# Antibody substitutions at the interface with a ribosome-associated protein

The target is a ribosome-associated protein from Micrococcaceae: MLVGDNRGMSTKSETLAIRDDMIRLGQALKLANVVEDGVEAREAIQAGDIQVNGETETRRGRQLHAGDVITIPELNLDLRIETA

The starting Fv, with heavy (HC) and light (LC) chains each numbered sequentially: VH: QVQLVQSGAEVKKPGSSVKVSCKASGGSSNIRIASWVRQAPGQGLEWMGWIFPRFQPTNYAQKFQGRVIITADESSNTAYMELNSLKSEDTAVYYCAKTEYLSPPGSPGRYVYVLSIWGQGTMVTVSS VL: DIVLTQTPLSLPVSLGDQASISCRSSQSVLDSDGNENLHWYLQKPGQSPKLLIYKVSNRLSGVPDRFSGSGSGTDFTLKISRVEAEDLGVYFCSQRKRPNQRTFGAGTKLELK

Modelled complex:
Amino acid sequence: MLVGDNRGMSTKSETLAIRDDMIRLGQALKLANVVEDGVEAREAIQAGDIQVNGETETRRGRQLHAGDVITIPELNLDLRIETA
Amino acid sequence: QVQLVQSGAEVKKPGSSVKVSCKASGGSSNIRIASWVRQAPGQGLEWMGWIFPRFQPTNYAQKFQGRVIITADESSNTAYMELNSLKSEDTAVYYCAKTEYLSPPGSPGRYVYVLSIWGQGTMVTVSS
Amino acid sequence: DIVLTQTPLSLPVSLGDQASISCRSSQSVLDSDGNENLHWYLQKPGQSPKLLIYKVSNRLSGVPDRFSGSGSGTDFTLKISRVEAEDLGVYFCSQRKRPNQRTFGAGTKLELK
Repeated sequence: MLVGDNRGMSTKSETLAIRDDMIRLGQALKLANVVEDGVEAREAIQAGDIQVNGETETRRGRQLHAGDVITIPELNLDLRIETA
Repeated sequence: QVQLVQSGAEVKKPGSSVKVSCKASGGSSNIRIASWVRQAPGQGLEWMGWIFPRFQPTNYAQKFQGRVIITADESSNTAYMELNSLKSEDTAVYYCAKTEYLSPPGSPGRYVYVLSIWGQGTMVTVSS
Repeated sequence: DIVLTQTPLSLPVSLGDQASISCRSSQSVLDSDGNENLHWYLQKPGQSPKLLIYKVSNRLSGVPDRFSGSGSGTDFTLKISRVEAEDLGVYFCSQRKRPNQRTFGAGTKLELK
């Protein structure tokens, strides 16, 4: 928890529908329009700006399945993976 | 290059509402995050809020909570800002801005969101 | 909210002068990762604001190297080593320590004597 109050503390929860039973984290961020391309995805993930299931994830290739949650603190956003 | 084109100037009476549009054109990508900032004549800049159009979460500055509604249509690459219960002090130029996620080149570091590309502004005049 | 106080509010210069603009924050602008989330924008006459410098000292691509940003804690400075006519306008510092609480300084007008 950062010093001071946690303004914006109400994290918005949304779903990210995927066509297959798995998506890699870098591709999930592109699909969600959080990043424009794979370079930006790699940099954001490697910088530690992205969490999976509440823990910082630094691997762009992290596999995600239905029920996994991506947290993007800078956007105040949680994305739950669901199969379409 | 991406350009943000805003709707035209408006003259409004106190108590009414205004809705300003901001359409991204040119370039290959959608607006990922849209922010709204206003500038009263001869004054500084005042941030109003932002939206992430893909999923529509919004965050508003406390001053505008309850009066501002920011929406977006991802399919048309357009964001909107509606300000209700207008008062004369709401006379300002209203800007939309694309919010970009930047880090210094060649260094692993924490990214920050900045207002990189701004629309041309929309003058809203509130007078009796 | 974090108040950003810019000094001076008006800075008359001659072309070729060095210019220095101060931005003081009412509290630290360190964000959750310990980086100072402080940025500089220029609004030229009749134009929209444009980003110049982000994270205190990082010039956006295309910004001339005569612009430099520095500072830490609550005190930040933008310097222009040799003012050119295209540099005239109003400079704003901005902070975003928390995601939903972006604020701007009142601006410093860089203008000819």

All structures and binding changes are computed predictions, not measurements.

## The first and second CDR loops

When introduced in the first round, HC R32M is predicted to impair binding. It replaces a positive charge in CDR-H1 with a flexible, nonpolar side chain. Neither version can be placed reliably on the target, so contacts cannot explain the decline.

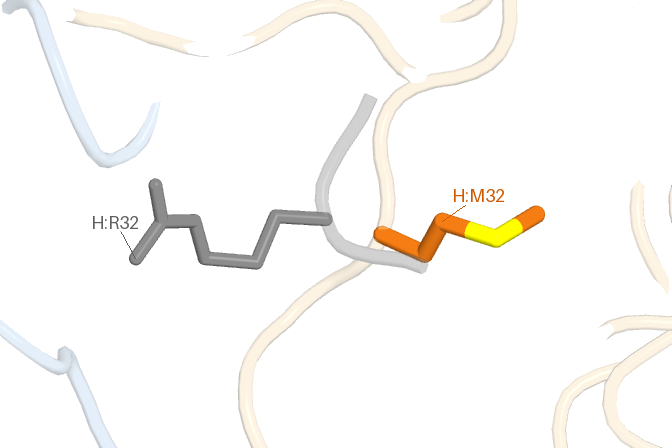
HC R32M, with the old binder overlaid on the new pose, the old side chain gray and the new orange; target residues, blue in close-ups, are too distant to appear. Throughout, dashed lines are the polar contacts of just the one model drawn; a bond that most other predictions lack is treated as absent in the text.

With HC F52D in place, the binder is expected to underperform the starting design, which remains the current lead. An aromatic ring in CDR-H2 becomes a short carboxylate, but the binding geometry is again too uncertain to interpret.

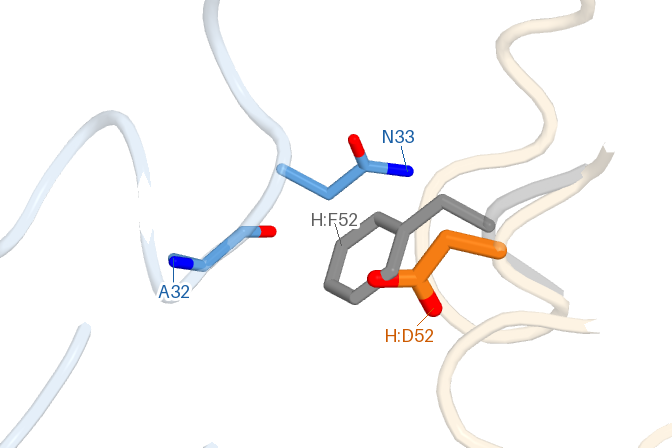
HC F52D near target Ala32 and Asn33, with the old binder overlaid on the new pose.

Once LC D33N is made, the binder is predicted to bind more tightly, and this variant becomes the current lead. A credible pose emerges, in which the new CDR-L1 asparagine hydrogen-bonds to target Asp49. The neutral amide plausibly suits an acidic neighbour that the original aspartate would repel.

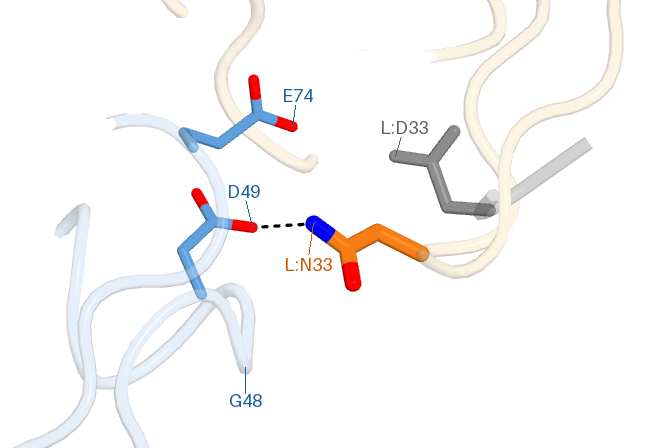
LC D33N with target Gly48, Asp49 and Glu74.

## CDR-H3 and CDR-H2

Following HC R110Y, modelled binding is about as strong as before, and the substitution is not kept. The CDR-H3 arginine rests against target Ala47 and hydrogen-bonds to its backbone, whereas tyrosine only grazes it. A like-charge approach between LC Asp31 and target Glu74 also disappears, so the effects may cancel, or both may be minor.

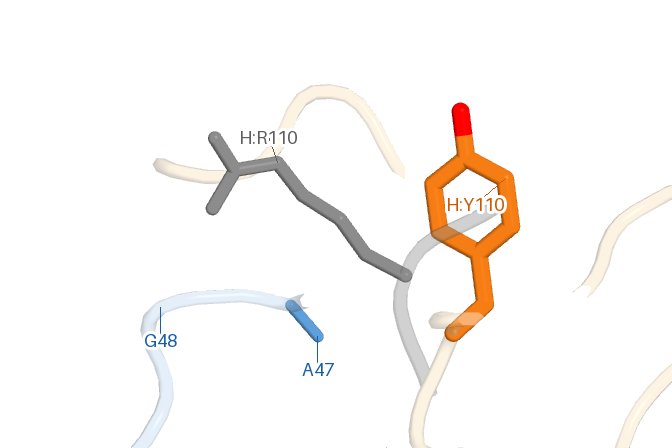
HC R110Y with target Ala47 and Gly48.

HC R54W is computed to be strongly unfavorable. This CDR-H2 arginine hydrogen-bonds to the backbone of target Leu31 and lies along target Ala32 and Asn33. With tryptophan, no dependable pose remains, perhaps because the rigid indole cannot reproduce the reach of a flexible hydrogen-bond donor.

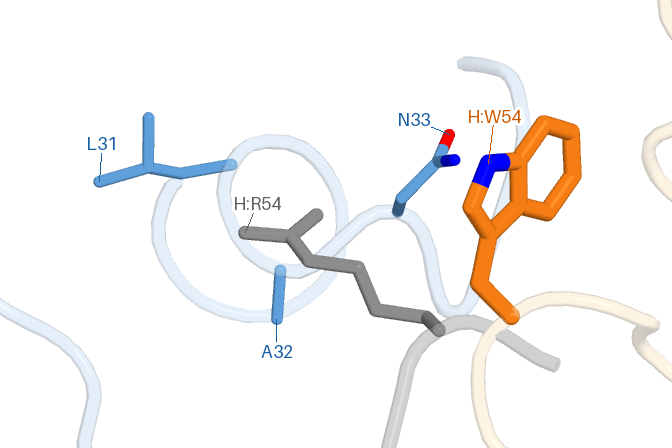
HC R54W with target Leu31, Ala32 and Asn33.

When HC F52N is applied, binding should weaken sharply. In the current lead, the phenylalanine ring nestles against target Asn33, Val34, Leu75 and Leu77. The asparagine variant has no reliable placement, suggesting that a small polar amide covers this largely hydrophobic patch poorly.

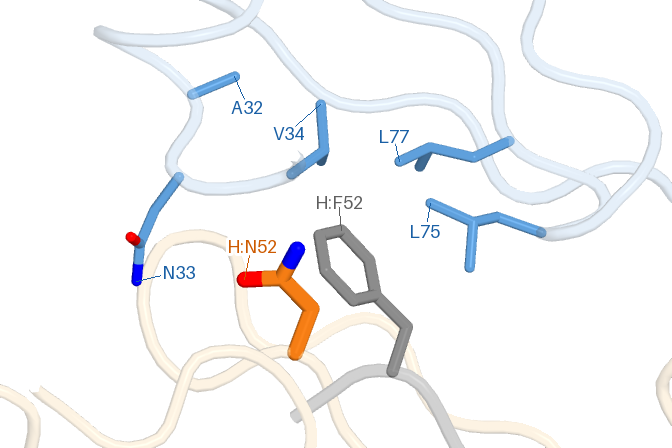
HC F52N with target Asn33, Val34, Leu75 and Leu77.

Introduced into CDR-H3, HC Y111N has essentially no effect on predicted binding and is not retained. Tyrosine both packs against and hydrogen-bonds to target Glu43, while asparagine merely skims target Glu43, Ala47 and Asp49. The tyrosine's interactions with this helix therefore seem dispensable.

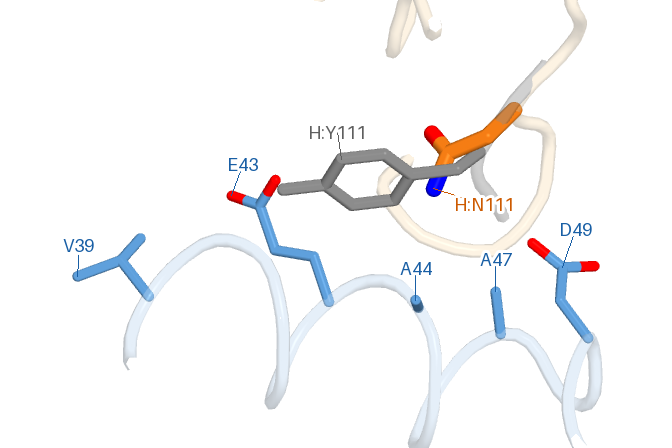
HC Y111N with target Glu43, Ala47 and Asp49.

With HC F52K in place, the binder is predicted to fall far below the current lead. The ring's contacts with target Asn33, Val34, Leu75 and Leu77 give way to an uncertain pose. Acidic, neutral polar and basic replacements have now all lost ground, which points to a need for nonpolar bulk.

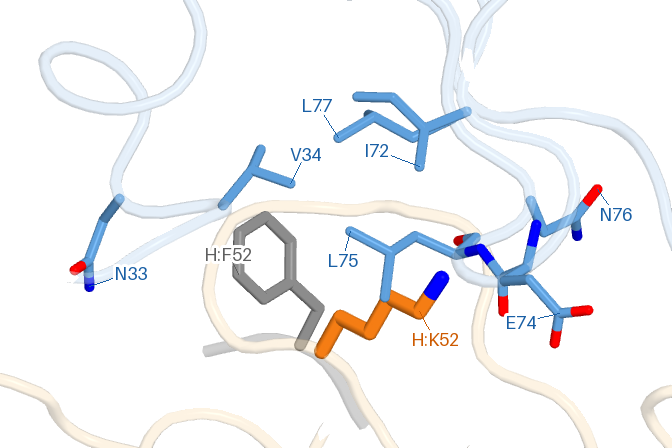
HC F52K overlaid on the earlier design's pose, among target Asn33, Val34, Leu75 and Leu77.

Once HC S103L is made, the binder is expected to bind much as before, and the current lead stands. The CDR-H3 serine scarcely reaches target Glu43; leucine packs against it, and HC Tyr111 gains contact with target Glu40. Extra packing against these charged side chains apparently adds little.

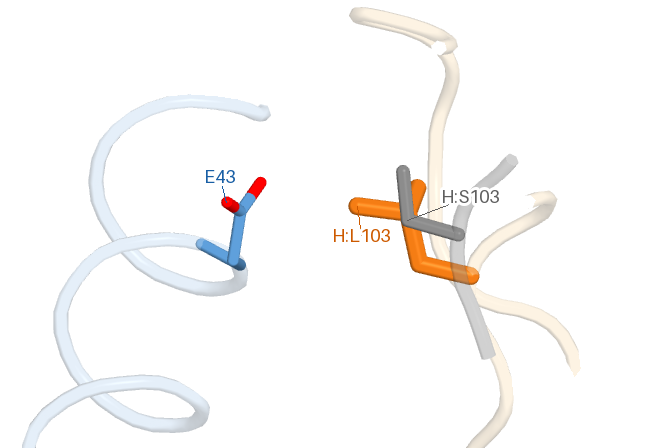
HC S103L with target Glu43.

Following HC W50E, predicted binding is weaker. The CDR-H2 tryptophan leans on target Leu75, and the glutamate variant cannot be positioned with confidence. A carboxylate is probably a poor substitute for a broad aromatic surface beside leucine.

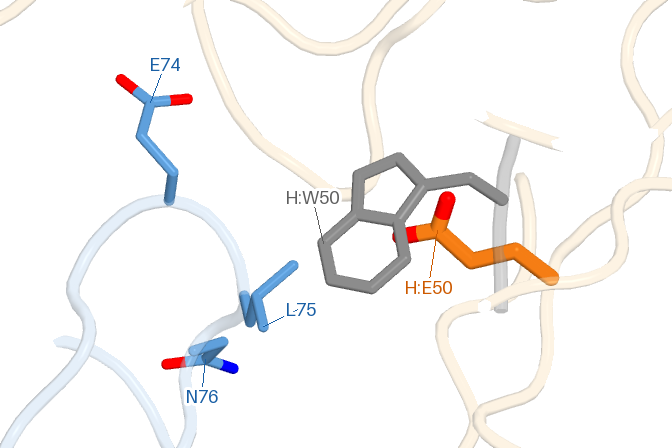
HC W50E with target Glu74, Leu75 and Asn76.

## CDR-L3 and the heavy-chain loops

LC R96Y is computed to be strongly favorable and is carried forward. The CDR-L3 arginine forms a salt bridge with target Glu74, which tyrosine only brushes. HC Arg110 also loses its hydrogen bond to the backbone of target Ala47, and LC Asp31 no longer sits close to target Glu74. Reduced repulsion might help, but the same relief brings no gain in the HC R110Y round, so the contacts do not readily explain this improvement.

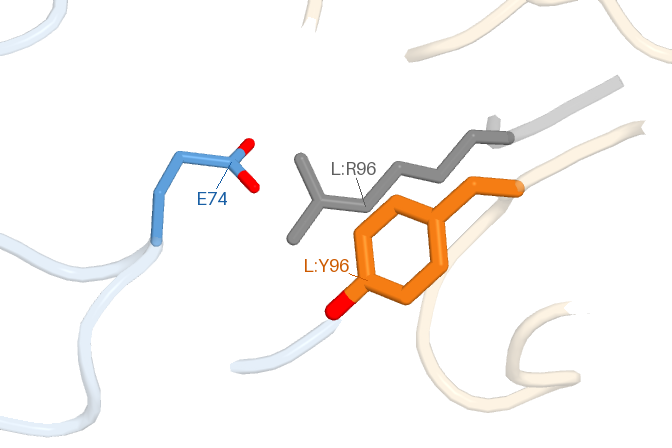
LC R96Y with target Glu74.

When HC R32K is applied, binding should weaken. Lysine preserves arginine's salt bridges with target Glu36 and Glu40 and its hydrogen bond to the backbone of target Val34. However, packing against target Asn33 and Val35 is lost, as is that of HC Tyr101 against target Ala44. Arginine's broad guanidinium group seems to contribute shape as well as charge.

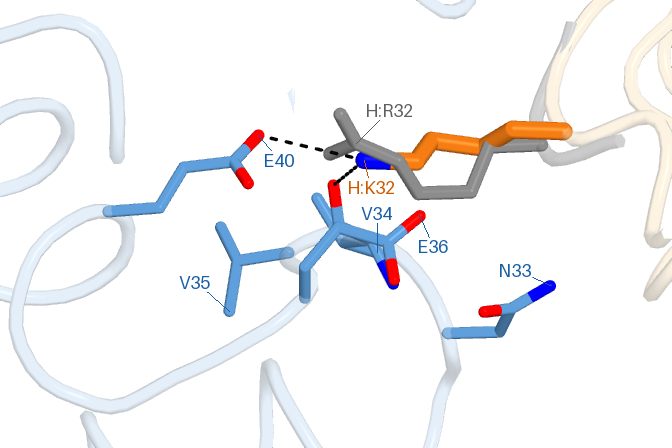
HC R32K with target Asn33 through Glu36, and Glu40.

When introduced into CDR-L3, LC P99L improves predicted binding and joins the current lead. Proline has only marginal contact with target Met9, whereas leucine settles against target Glu74. Elsewhere, HC Asn30 gains a hydrogen bond to target Asn33, while HC Tyr101 stops packing against target Ala44. The benefit may come from the new contacts or a less constrained loop, and the Ala44 contact appears expendable.

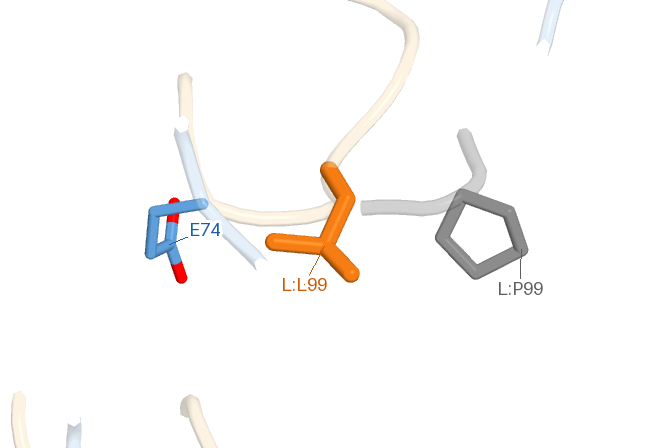
LC P99L near target Glu74, with the old binder overlaid on the new pose.

With HC I33K in place, the binder is expected to underperform the current lead by a wide margin. This CDR-H1 isoleucine joins HC Trp50 and Phe52 around target Leu75. Lysine leaves the pose unresolved, plausibly because burying a charge in that nonpolar cluster is costly.

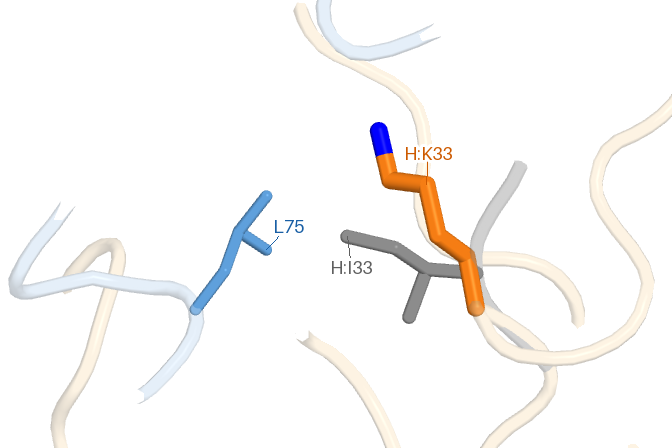
HC I33K overlaid on the earlier design's pose, beside target Leu75.

Once HC R32D is made, the binder is predicted to bind far more loosely, and its placement becomes uncertain. Aspartate puts a negative charge where arginine pairs with target Glu36 and Glu40, probably turning attraction into repulsion. Its side chain also cannot donate the hydrogen bond to the backbone of target Val34.

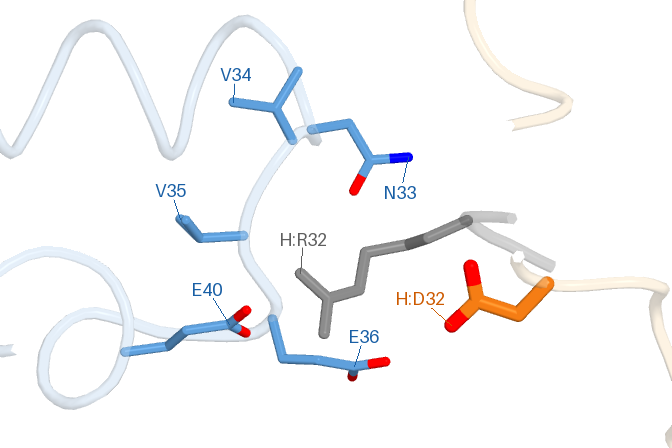
HC R32D with target Asn33 through Glu36, and Glu40.

Following HC R32I, modelled binding is much weaker. Isoleucine still meets target Val35 and Glu36, but arginine's salt bridges and backbone hydrogen bond are gone. HC Asn30 loses its bond to target Asn33, and HC Tyr101 its packing against target Glu40. New packing and a salt bridge between LC Arg98 and target Glu74 do not compensate. As with methionine, a nonpolar side chain seems insufficient here.

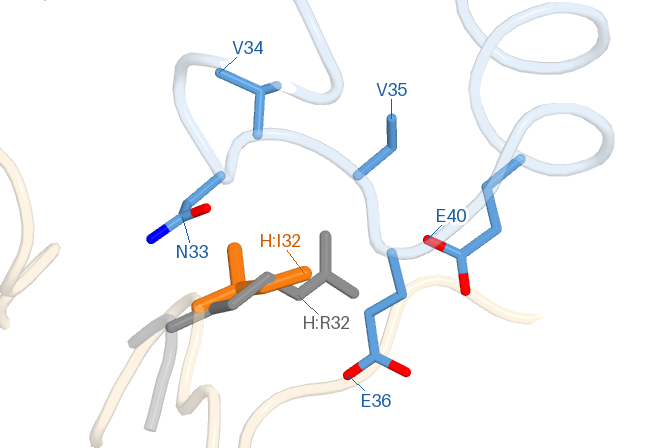
HC R32I with target Asn33 through Glu36, and Glu40.

HC N59Y is computed to be strongly unfavorable. At this CDR-H2 position, asparagine and tyrosine both make only glancing contact with target Met9 and Asn76, so the contacts leave the loss unexplained.

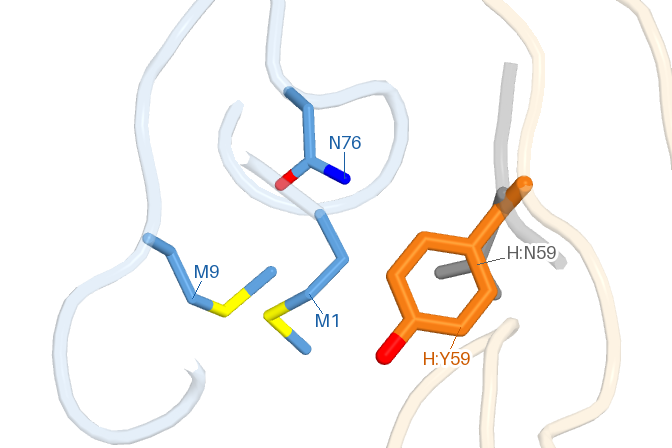
HC N59Y with target Met1, Met9 and Asn76.

## The interface as a whole

The best design overall carries LC D33N + R96Y + P99L: VH: QVQLVQSGAEVKKPGSSVKVSCKASGGSSNIRIASWVRQAPGQGLEWMGWIFPRFQPTNYAQKFQGRVIITADESSNTAYMELNSLKSEDTAVYYCAKTEYLSPPGSPGRYVYVLSIWGQGTMVTVSS VL: DIVLTQTPLSLPVSLGDQASISCRSSQSVLDSNGNENLHWYLQKPGQSPKLLIYKVSNRLSGVPDRFSGSGSGTDFTLKISRVEAEDLGVYFCSQYKRLNQRTFGAGTKLELK

Its predicted binding is far better than that of the starting design, although the interface is modelled with only moderate confidence.

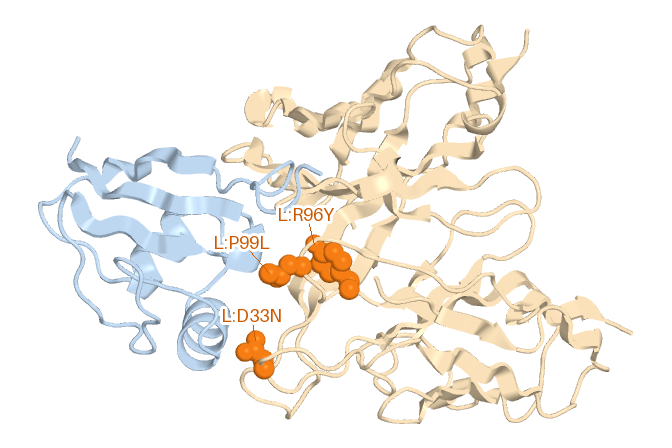
The final complex, with the target pale blue, the binder pale orange and side chains that differ from the start as orange spheres.

The predictions favor a binder that covers the target's hydrophobic patch with nonpolar and aromatic side chains. HC Ile33, Trp50 and Phe52 gather around target Leu75, while the untested HC Phe55 and Pro57 add contact with target Leu77. Beside this patch, arginine is preferred at HC 32, where it engages the backbone of target Val34 and the charges of Glu36 and Glu40, and at HC 54, where it reaches the backbone of target Leu31.

On the light chain, the predictions favor a neutral amide at LC 33 facing target Asp49, with tyrosine at LC 96 and leucine at LC 99 near target Glu74. HC 103, 110 and 111 tolerate the substitutions tried, without benefit. The changes they disfavor are polar or charged residues in the hydrophobic cluster, acids facing the target's carboxylates, bulky aromatics at HC 54 or 59, and replacement of HC Arg32, even by lysine.